Fitting a nanobody to the ribosome silencing factor of Parolsenella

This site on the Parolsenella ribosome silencing factor mixes aromatic and aliphatic side chains with aspartates and arginines. The chemical problem is to shield the oily groups from water without burying a charge that has no partner. All structures and binding effects here are computed, and only experiments could confirm them.

Target sequence: MTQPMDVAREAALAADAKKATDIVALDVRGLSDVADAIVVCTAANSRLASSVVDEVEDRLRSRFGLSALSVTGENDGPWVLADFGDVLVHVFSPEGRDYYRIERLWGDAPAIDVAFED

Starting nanobody sequence: QVQLQESGGGLVQAGGSLRLSCTVSGRTLRFGSTGWFRQAAGKGREFVAAMDWLFGLKYHTDSVKGRFTISKDSAKNTMYLQMNSLKPEDTAVYYCAHQGGFGDLREESEYDNWGQGTQVTVSS

Folding the sequences together gives this model.
Amino acid sequence: MTQPMDVAREAALAADAKKATDIVALDVRGLSDVADAIVVCTAANSRLASSVVDEVEDRLRSRFGLSALSVTGENDGPWVLADFGDVLVHVFSPEGRDYYRIERLWGDAPAIDVAFED
Amino acid sequence: QVQLQESGGGLVQAGGSLRLSCTVSGRTLRFGSTGWFRQAAGKGREFVAAMDWLFGLKYHTDSVKGRFTISKDSAKNTMYLQMNSLKPEDTAVYYCAHQGGFGDLREESEYDNWGQGTQVTVSS
């Protein structure tokens, strides 16, 4: 049985490997209707956002046999969502991250501990 | 421009149930939050429950926890408030409200679009 927190950790590590910044993984059980975990990160441009999503997809498929149900928002918009069911991966542009002030929403959600590589 | 259409209010006996609906216009709802506030006669407007459209995070004020449940149907752009175990003190005009960003869901001043309100009356 795939554990959503382990999936979220791997997604965060994949994002870090592709130079995403401001990476946060959140345990949203009891707080969200749509997921058990959310990973949020920032990619400096759309090419990097695509690279992040590709790496997340590759690692989640390799480690858990898990494929995205959908990937939306890939054009020049402020936000890309890769939906893995119980785990959602959100990749924001720097402008989108700042404009929406999204961290104001998750103050109550516990962070998932991720051991980022040096 | 966001437009809000509320429905579902009415008269119910204590212990009964109602479901309020708020349809929010526009396909741009993937960002923002929608919620419910209420105003009893002679009182200020108070937060009841709210939910963001992107992350699905939801909040309920303490007095309604366990009795009211906010939910959404993204295909219909509709936010619901299921109200169970209603009490006379729940009697109020219920307003749907929307904000286009991720401000504090509980803070009235963060909301810039408001419905006309729907009366909920709970008789003893």
């Amino acid at each position: 049985m795939t554990q959503p927190m382990d999936v979220a950790r791997e997604a965060a590590l994949a994002a870090d490997a592709k130079k995403a910044t401001d990476i946060v993984a959140l345990d949203v059980r009891g707080l969200s209707d749509v997921a058990d975990a959310i990973v949020v990160c920032t990619a400096a441009n759309s090419r990097l956002a695509s690279s992040v999503v590709d790496e997340v997809e590759d690692r989640l498929r390799s480690r858990f046999g898990l494929s995205a149900l959908s990937v939306t928002g890939e054009n020049d918009g402020p936000w890309v969502l890769a939906d893995f069911g119980d785990v959602l991966v959100h990749v924001f542009s720097p402008e989108g991250r700042d404009y929406y002030r999204i961290e104001r929403l998750w103050g109550d959600a516990p962070a998932i501990d991720v051991a980022f590589e040096d | 421009q966001v437009q809000l259409q509320e429905s579902g209010g009415g008269l119910v006996q204590a212990g009964g149930s109602l479901r309020l609906s708020c349809t929010v216009s526009g396909r741009t709802l993937r960002f923002g939050s929608t919620g419910w506030f209420r105003q009893a006669a002679g009182k200020g407007r108070e937060f009841v429950a709210a939910m963001d459209w992107l992350f699905g995070l939801k909040y309920h004020t303490d007095s309604v926890k366990g009795r009211f449940t906010i939910s959404k149907d993204s295909a219909k752009n509709t936010m619901y408030l299921q109200m169970n175990s209603l009490k006379p003190e729940d009697t109020a005009v219920y307003y749907c409200a929307h904000q286009g960003g991720f401000g504090d869901l509980r803070e009235e001043s963060e909301y810039d679009n408001w419905g006309q309100g729907t009366q909920v009356t709970v008789s003893s």

Numbering runs sequentially along each chain, not by an antibody scheme. Every mutation is made in the binder, on the best design so far, called the reference.

1. Is G56→H, in CDR2, predicted to be beneficial, detrimental or neutral? Neutral. An imidazole ring appears where there was no side chain, but neither version can be placed reliably on the target, so contacts offer no explanation. The starting design remains the reference.

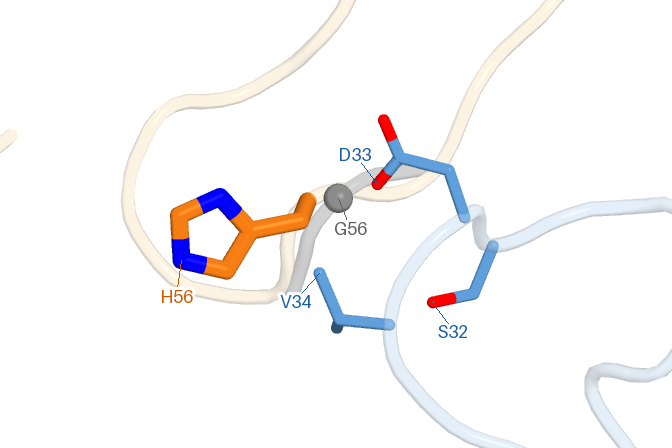
G56→H is shown with target S32, D33 and V34, with the old side chain gray, the new one orange and target residues blue. Only one of the repeated predictions is pictured each time, with dashes for its possible hydrogen bonds; the text follows the consensus of the predictions, so the two can differ.

2. Does D52→E, in CDR2, push the predicted affinity up or down? Down. The negative charge stays and the side chain grows by a methylene. With the binding geometry uncertain before and after, the cause is unknown, and D52 is kept.

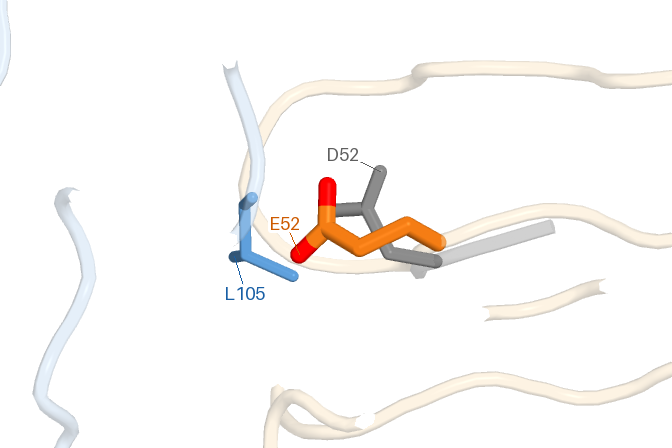
D52→E is shown with target L105.

3. Following L57→R in CDR2, how does the binder compare with the reference? It is predicted to bind worse. A branched hydrocarbon gives way to a long, positively charged side chain. The position may prefer something nonpolar, though there is no dependable complex to check this against. L57 stays.

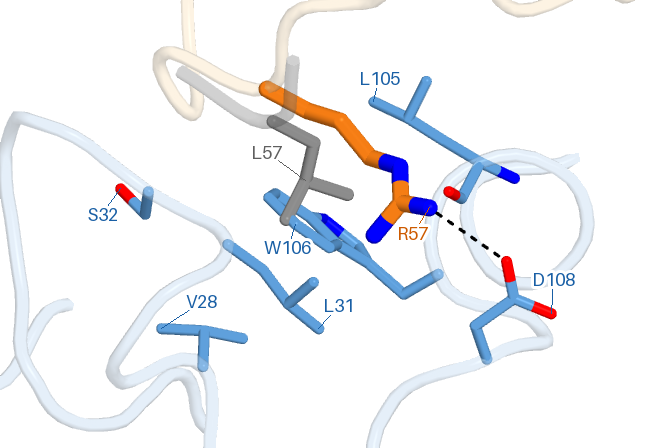
L57→R is shown with target V28, L31, S32, L105, W106 and D108.

4. Which label suits L57→Q: beneficial, detrimental or neutral? Detrimental, by prediction. The binder's placement is still unresolved. Since uncharged glutamine loses as arginine does, the likelier problem is the removal of hydrophobic leucine, rather than charge alone. The reference is unchanged.

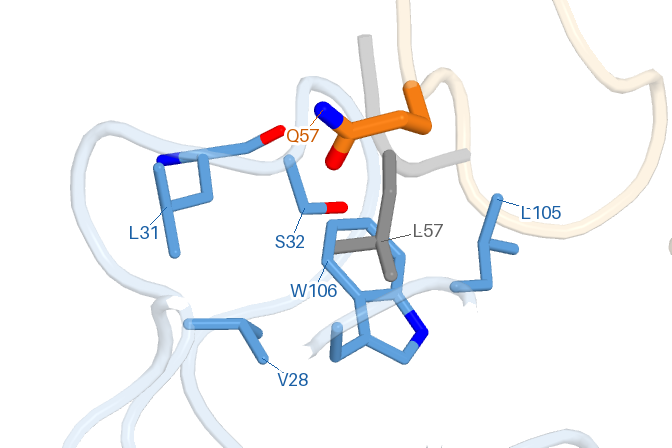
L57→Q is shown with target V28, L31, S32, L105 and W106.

5. Do F31→L in CDR1, L54→F in CDR2 and G103→F in CDR3 together move the expected affinity up or down? Down. One loop loses an aromatic ring and the others each gain one, yet no convincing binding mode emerges. The loss cannot be assigned to any single mutation, and all are dropped.

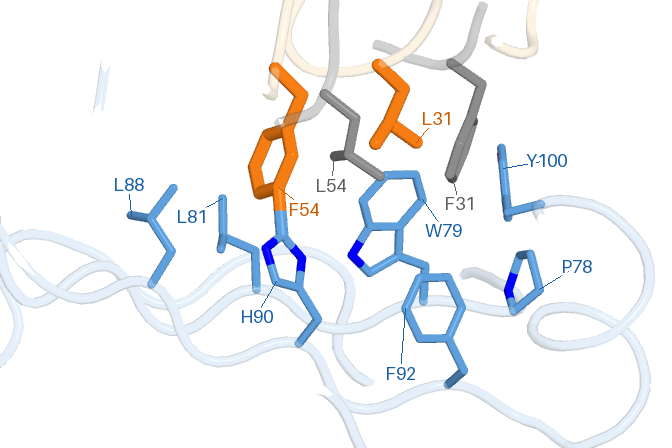
L54→F and F31→L are shown with target residues including W79, H90, F92 and Y100.

6. After M51→R in CDR2, how does binding compare with the reference? It is predicted to be far better. The binder now takes a well-defined position, in which R51 lies against target D33 and forms a salt bridge with it. Neutral methionine cannot pair with a carboxylate in this way, so the new charge plausibly anchors the loop. This design becomes the reference.

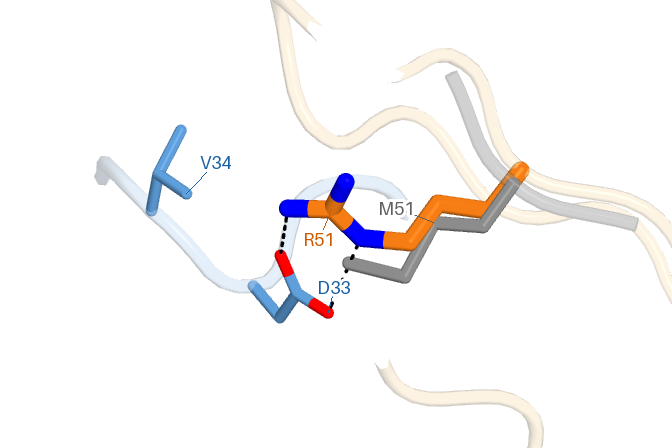
M51→R is shown with target D33 and V34.

7. Taken together, are G32→S in CDR1 and G100→V and L105→G in CDR3 beneficial, detrimental or neutral? Beneficial, as modelled. Where glycine only grazes target Y100, valine rests against target Y99 and Y100 and makes a backbone hydrogen bond to target R101. Binder position 32 has no lasting contact either way. Binder residues 105 and D52 lose their packing against target L105, as do binder F55 and L57 against target W106. The valine may outweigh these losses, but its effect is not isolated. All three mutations carry forward.

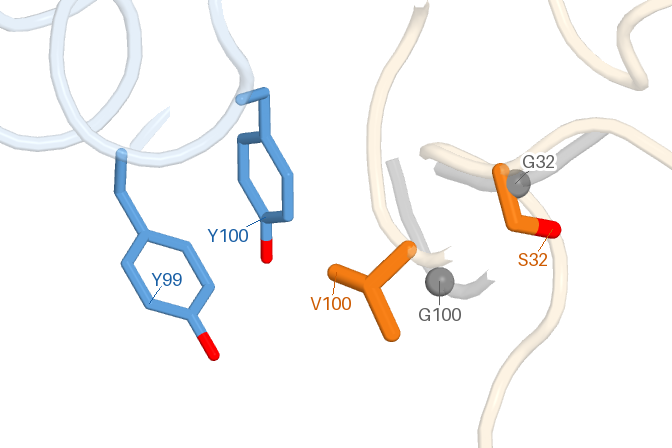
G100→V and G32→S are shown with target Y99 and Y100.

8. Does F31→G send the computed affinity up or down? Sharply down. The phenylalanine nestles among target W79, F92 and Y100, whereas glycine only brushes W79 and Y100. Binder F55 also leaves target F92, and binder V100 leaves target Y100. The ring appears both to fill an aromatic patch and to support neighbouring contacts. F31 is retained.

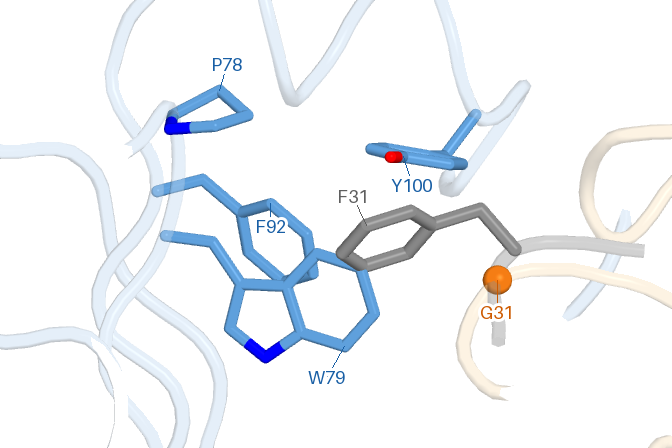
F31→G is shown with target P78, W79, F92 and Y100.

9. Following F31→P, with Y59→R in CDR2 and D104→E in CDR3, how does the binder compare with the reference? It is expected to bind far worse. Proline still meets target F92 and Y100 but loses W79. R59 replaces tyrosine's packing against target D108 with a salt bridge, and E104 gives up a faint contact with target R104. Elsewhere, binder R30 reaches target Y100, but binder F55 leaves target I102 and binder E110 loses its salt bridge to target R101. Poorer filling of the aromatic patch may contribute, though the effects cannot be separated. None of the mutations is kept.

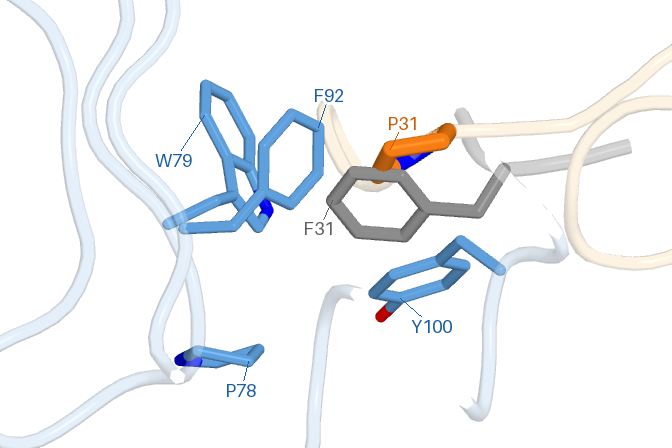
F31→P is shown with target P78, W79, F92 and Y100.

10. Would you call F31→M beneficial, detrimental or neutral? Neutral, in the prediction. Methionine covers target W79, F92 and Y100, as phenylalanine does. Set beside the glycine result, this suggests that the position needs suitably shaped hydrophobic bulk more than an aromatic ring. The reference keeps F31.

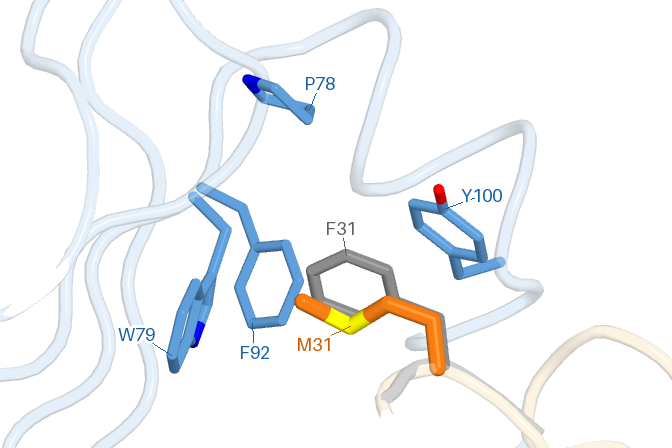
F31→M is shown with target P78, W79, F92 and Y100.

11. Do R30→G in CDR1, R51→M and V100→R push the predicted affinity up or down? Far down. In the reference, R30 leans on target W79, R51 pairs with target D33, and V100 lies against target Y99 and Y100. With all three replaced, the binder no longer has a reliable placement. Undoing the gain of trial 6 is a likely cause, but the other mutations may share the blame. The reference stands.

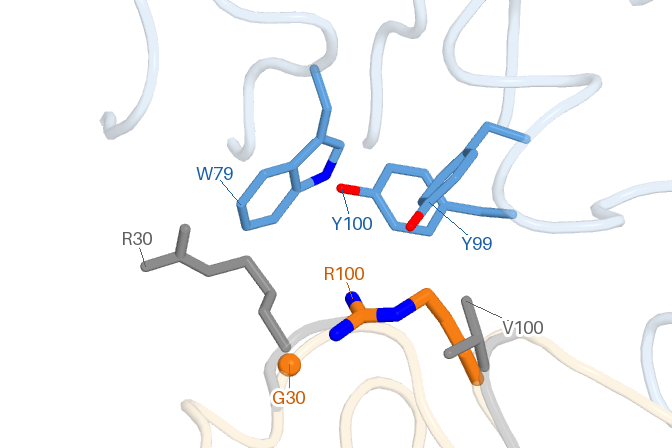
V100→R and R30→G are shown with target W79, Y99 and Y100.

12. With Q99→E in CDR3, how does the binder measure up to the reference? It is predicted to bind comparably. A hydrogen bond to target R101 becomes a salt bridge. The added attraction may be offset by the cost of stripping water from a carboxylate. Q99 stays.

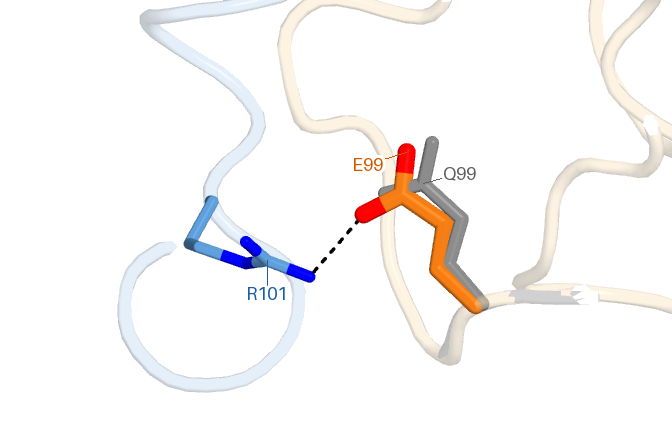
Q99→E is shown with target R101.

13. Is F102→Q, in CDR3, beneficial, detrimental or neutral? Beneficial, as computed. Phenylalanine presses against target Y100, I102 and L105, with a hydrogen bond between its backbone and that of Y100, while glutamine merely skims target R101 and R104. The gains lie elsewhere: binder F31, L54 and F55 pick up target I102, L105 and V40, respectively. In exchange, binder F55, Q99 and V100 lose their respective contacts with target F92, R101 and Y99. Removing the ring seems to let CDR1 and CDR2 take over the hydrophobic surface it occupied. Q102 joins the reference.

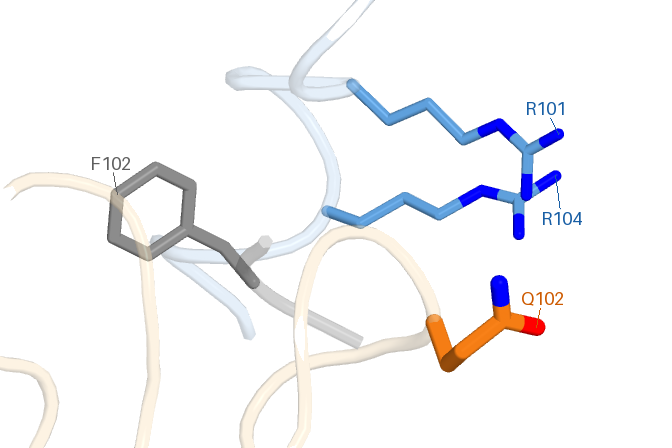
F102→Q is shown with target R101 and R104, with the old binder laid onto the new pose.

14. Do F31→W and the CDR3 mutations G103→A and R106→L shift the modelled affinity up or down? Steeply down. Tryptophan keeps target W79, F92 and Y100 and adds a hydrogen bond to Y100, but loses I102. Alanine, like glycine, hardly reaches target R104 and L105. Leucine forfeits the salt bridge from binder R106 to target D108. Binder Y59 and G101 also lose hydrogen bonds to target D108 and R101, respectively, and binder V100 leaves target Y100. The missing charge or the larger ring could each be responsible. All three mutations are discarded.

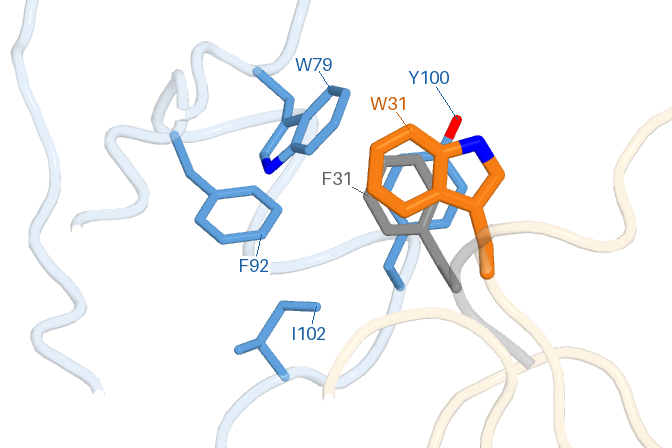
F31→W is shown with target W79, F92, Y100 and I102.

15. Following Y59→T, how does the binder compare with the reference? It is predicted to bind far worse. Tyrosine hydrogen-bonds to the backbone of target D108, whereas threonine makes no persistent contact. Binder F31, L54 and F55 also lose their packing against target I102, L105 and W106, respectively. Both side chains carry a hydroxyl, so tyrosine's reach and rigid shape probably matter. Y59 is kept.

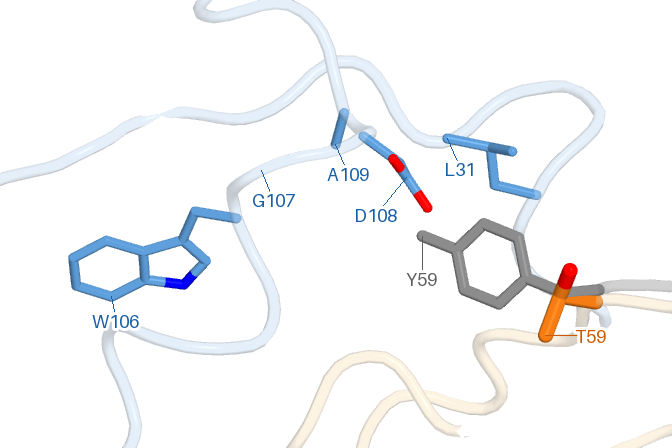
Y59→T is shown with target L31, W106, G107, D108 and A109.

16. Which describes Q102→W: beneficial, detrimental or neutral? Strongly detrimental, by prediction. Tryptophan restores the contacts that phenylalanine made with target Y100, I102 and L105, including the backbone hydrogen bond. Binder F31, F55 and L57 gain target P78, F92 and L105, respectively, but binder F31, L54 and F55 lose target I102, L105 and W106. As in trial 13, a ring here appears to compete with the other loops for the same surface. Q102 stays.

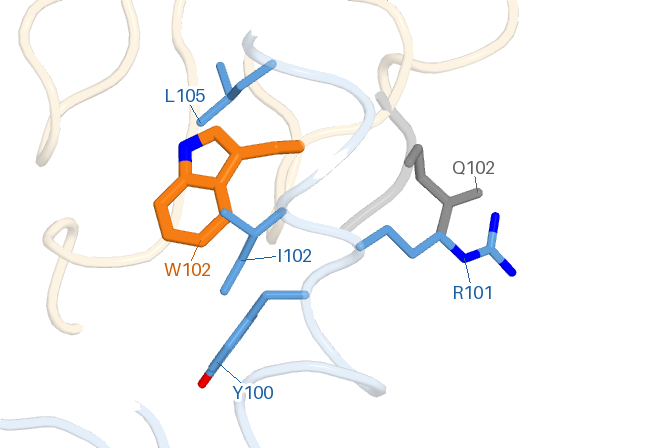
Q102→W is shown with target Y100, R101, I102 and L105, with the old binder laid onto the new pose.

The best design overall comes from trial 13 and carries G32→S, M51→R, G100→V, F102→Q and L105→G. Its interface is confidently modelled, and it is predicted to bind far better than the starting nanobody.

Final sequence: QVQLQESGGGLVQAGGSLRLSCTVSGRTLRFSSTGWFRQAAGKGREFVAARDWLFGLKYHTDSVKGRFTISKDSAKNTMYLQMNSLKPEDTAVYYCAHQVGQGDGREESEYDNWGQGTQVTVSS

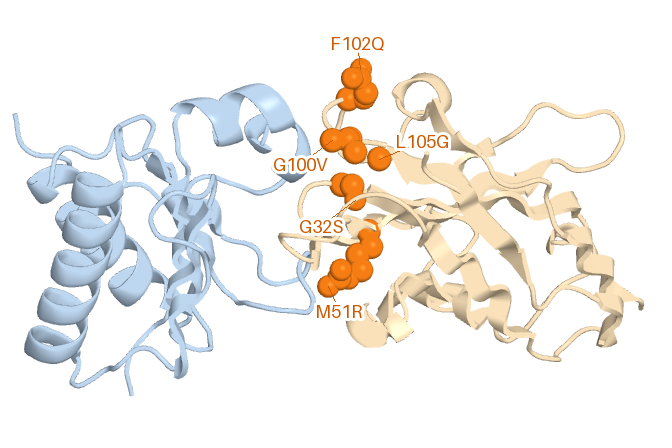
The whole final complex is shown with the target pale blue, the binder pale orange and the side chains that differ from the start as orange spheres.

Against this target, the predictions favor a hydrophobic core with well-placed polar partners around it. Binder position 31 wants phenylalanine or methionine against target W79, F92 and Y100. Binder L54, F55 and L57 cover the surface that includes target V28, I38, H90, L105 and W106, while binder R30 and V100 rest against target W79 and Y100, respectively.

Among polar contacts, the best supported are arginine at binder position 51, paired with target D33, and tyrosine at 59, reaching the backbone of target D108. Binder R106 also pairs with D108, though it is never changed alone. Backbone hydrogen bonds tie CDR2 to target L31, S32 and D33, and CDR3 to target R101 and R104.

In the binder, the predictions disfavor glycine at 31, glutamate at 52, polar replacements at 57, a short side chain at 59 and an aromatic ring at 102. They reward the fit of the whole interface, which an extra salt bridge or richer packing at one position does not necessarily improve.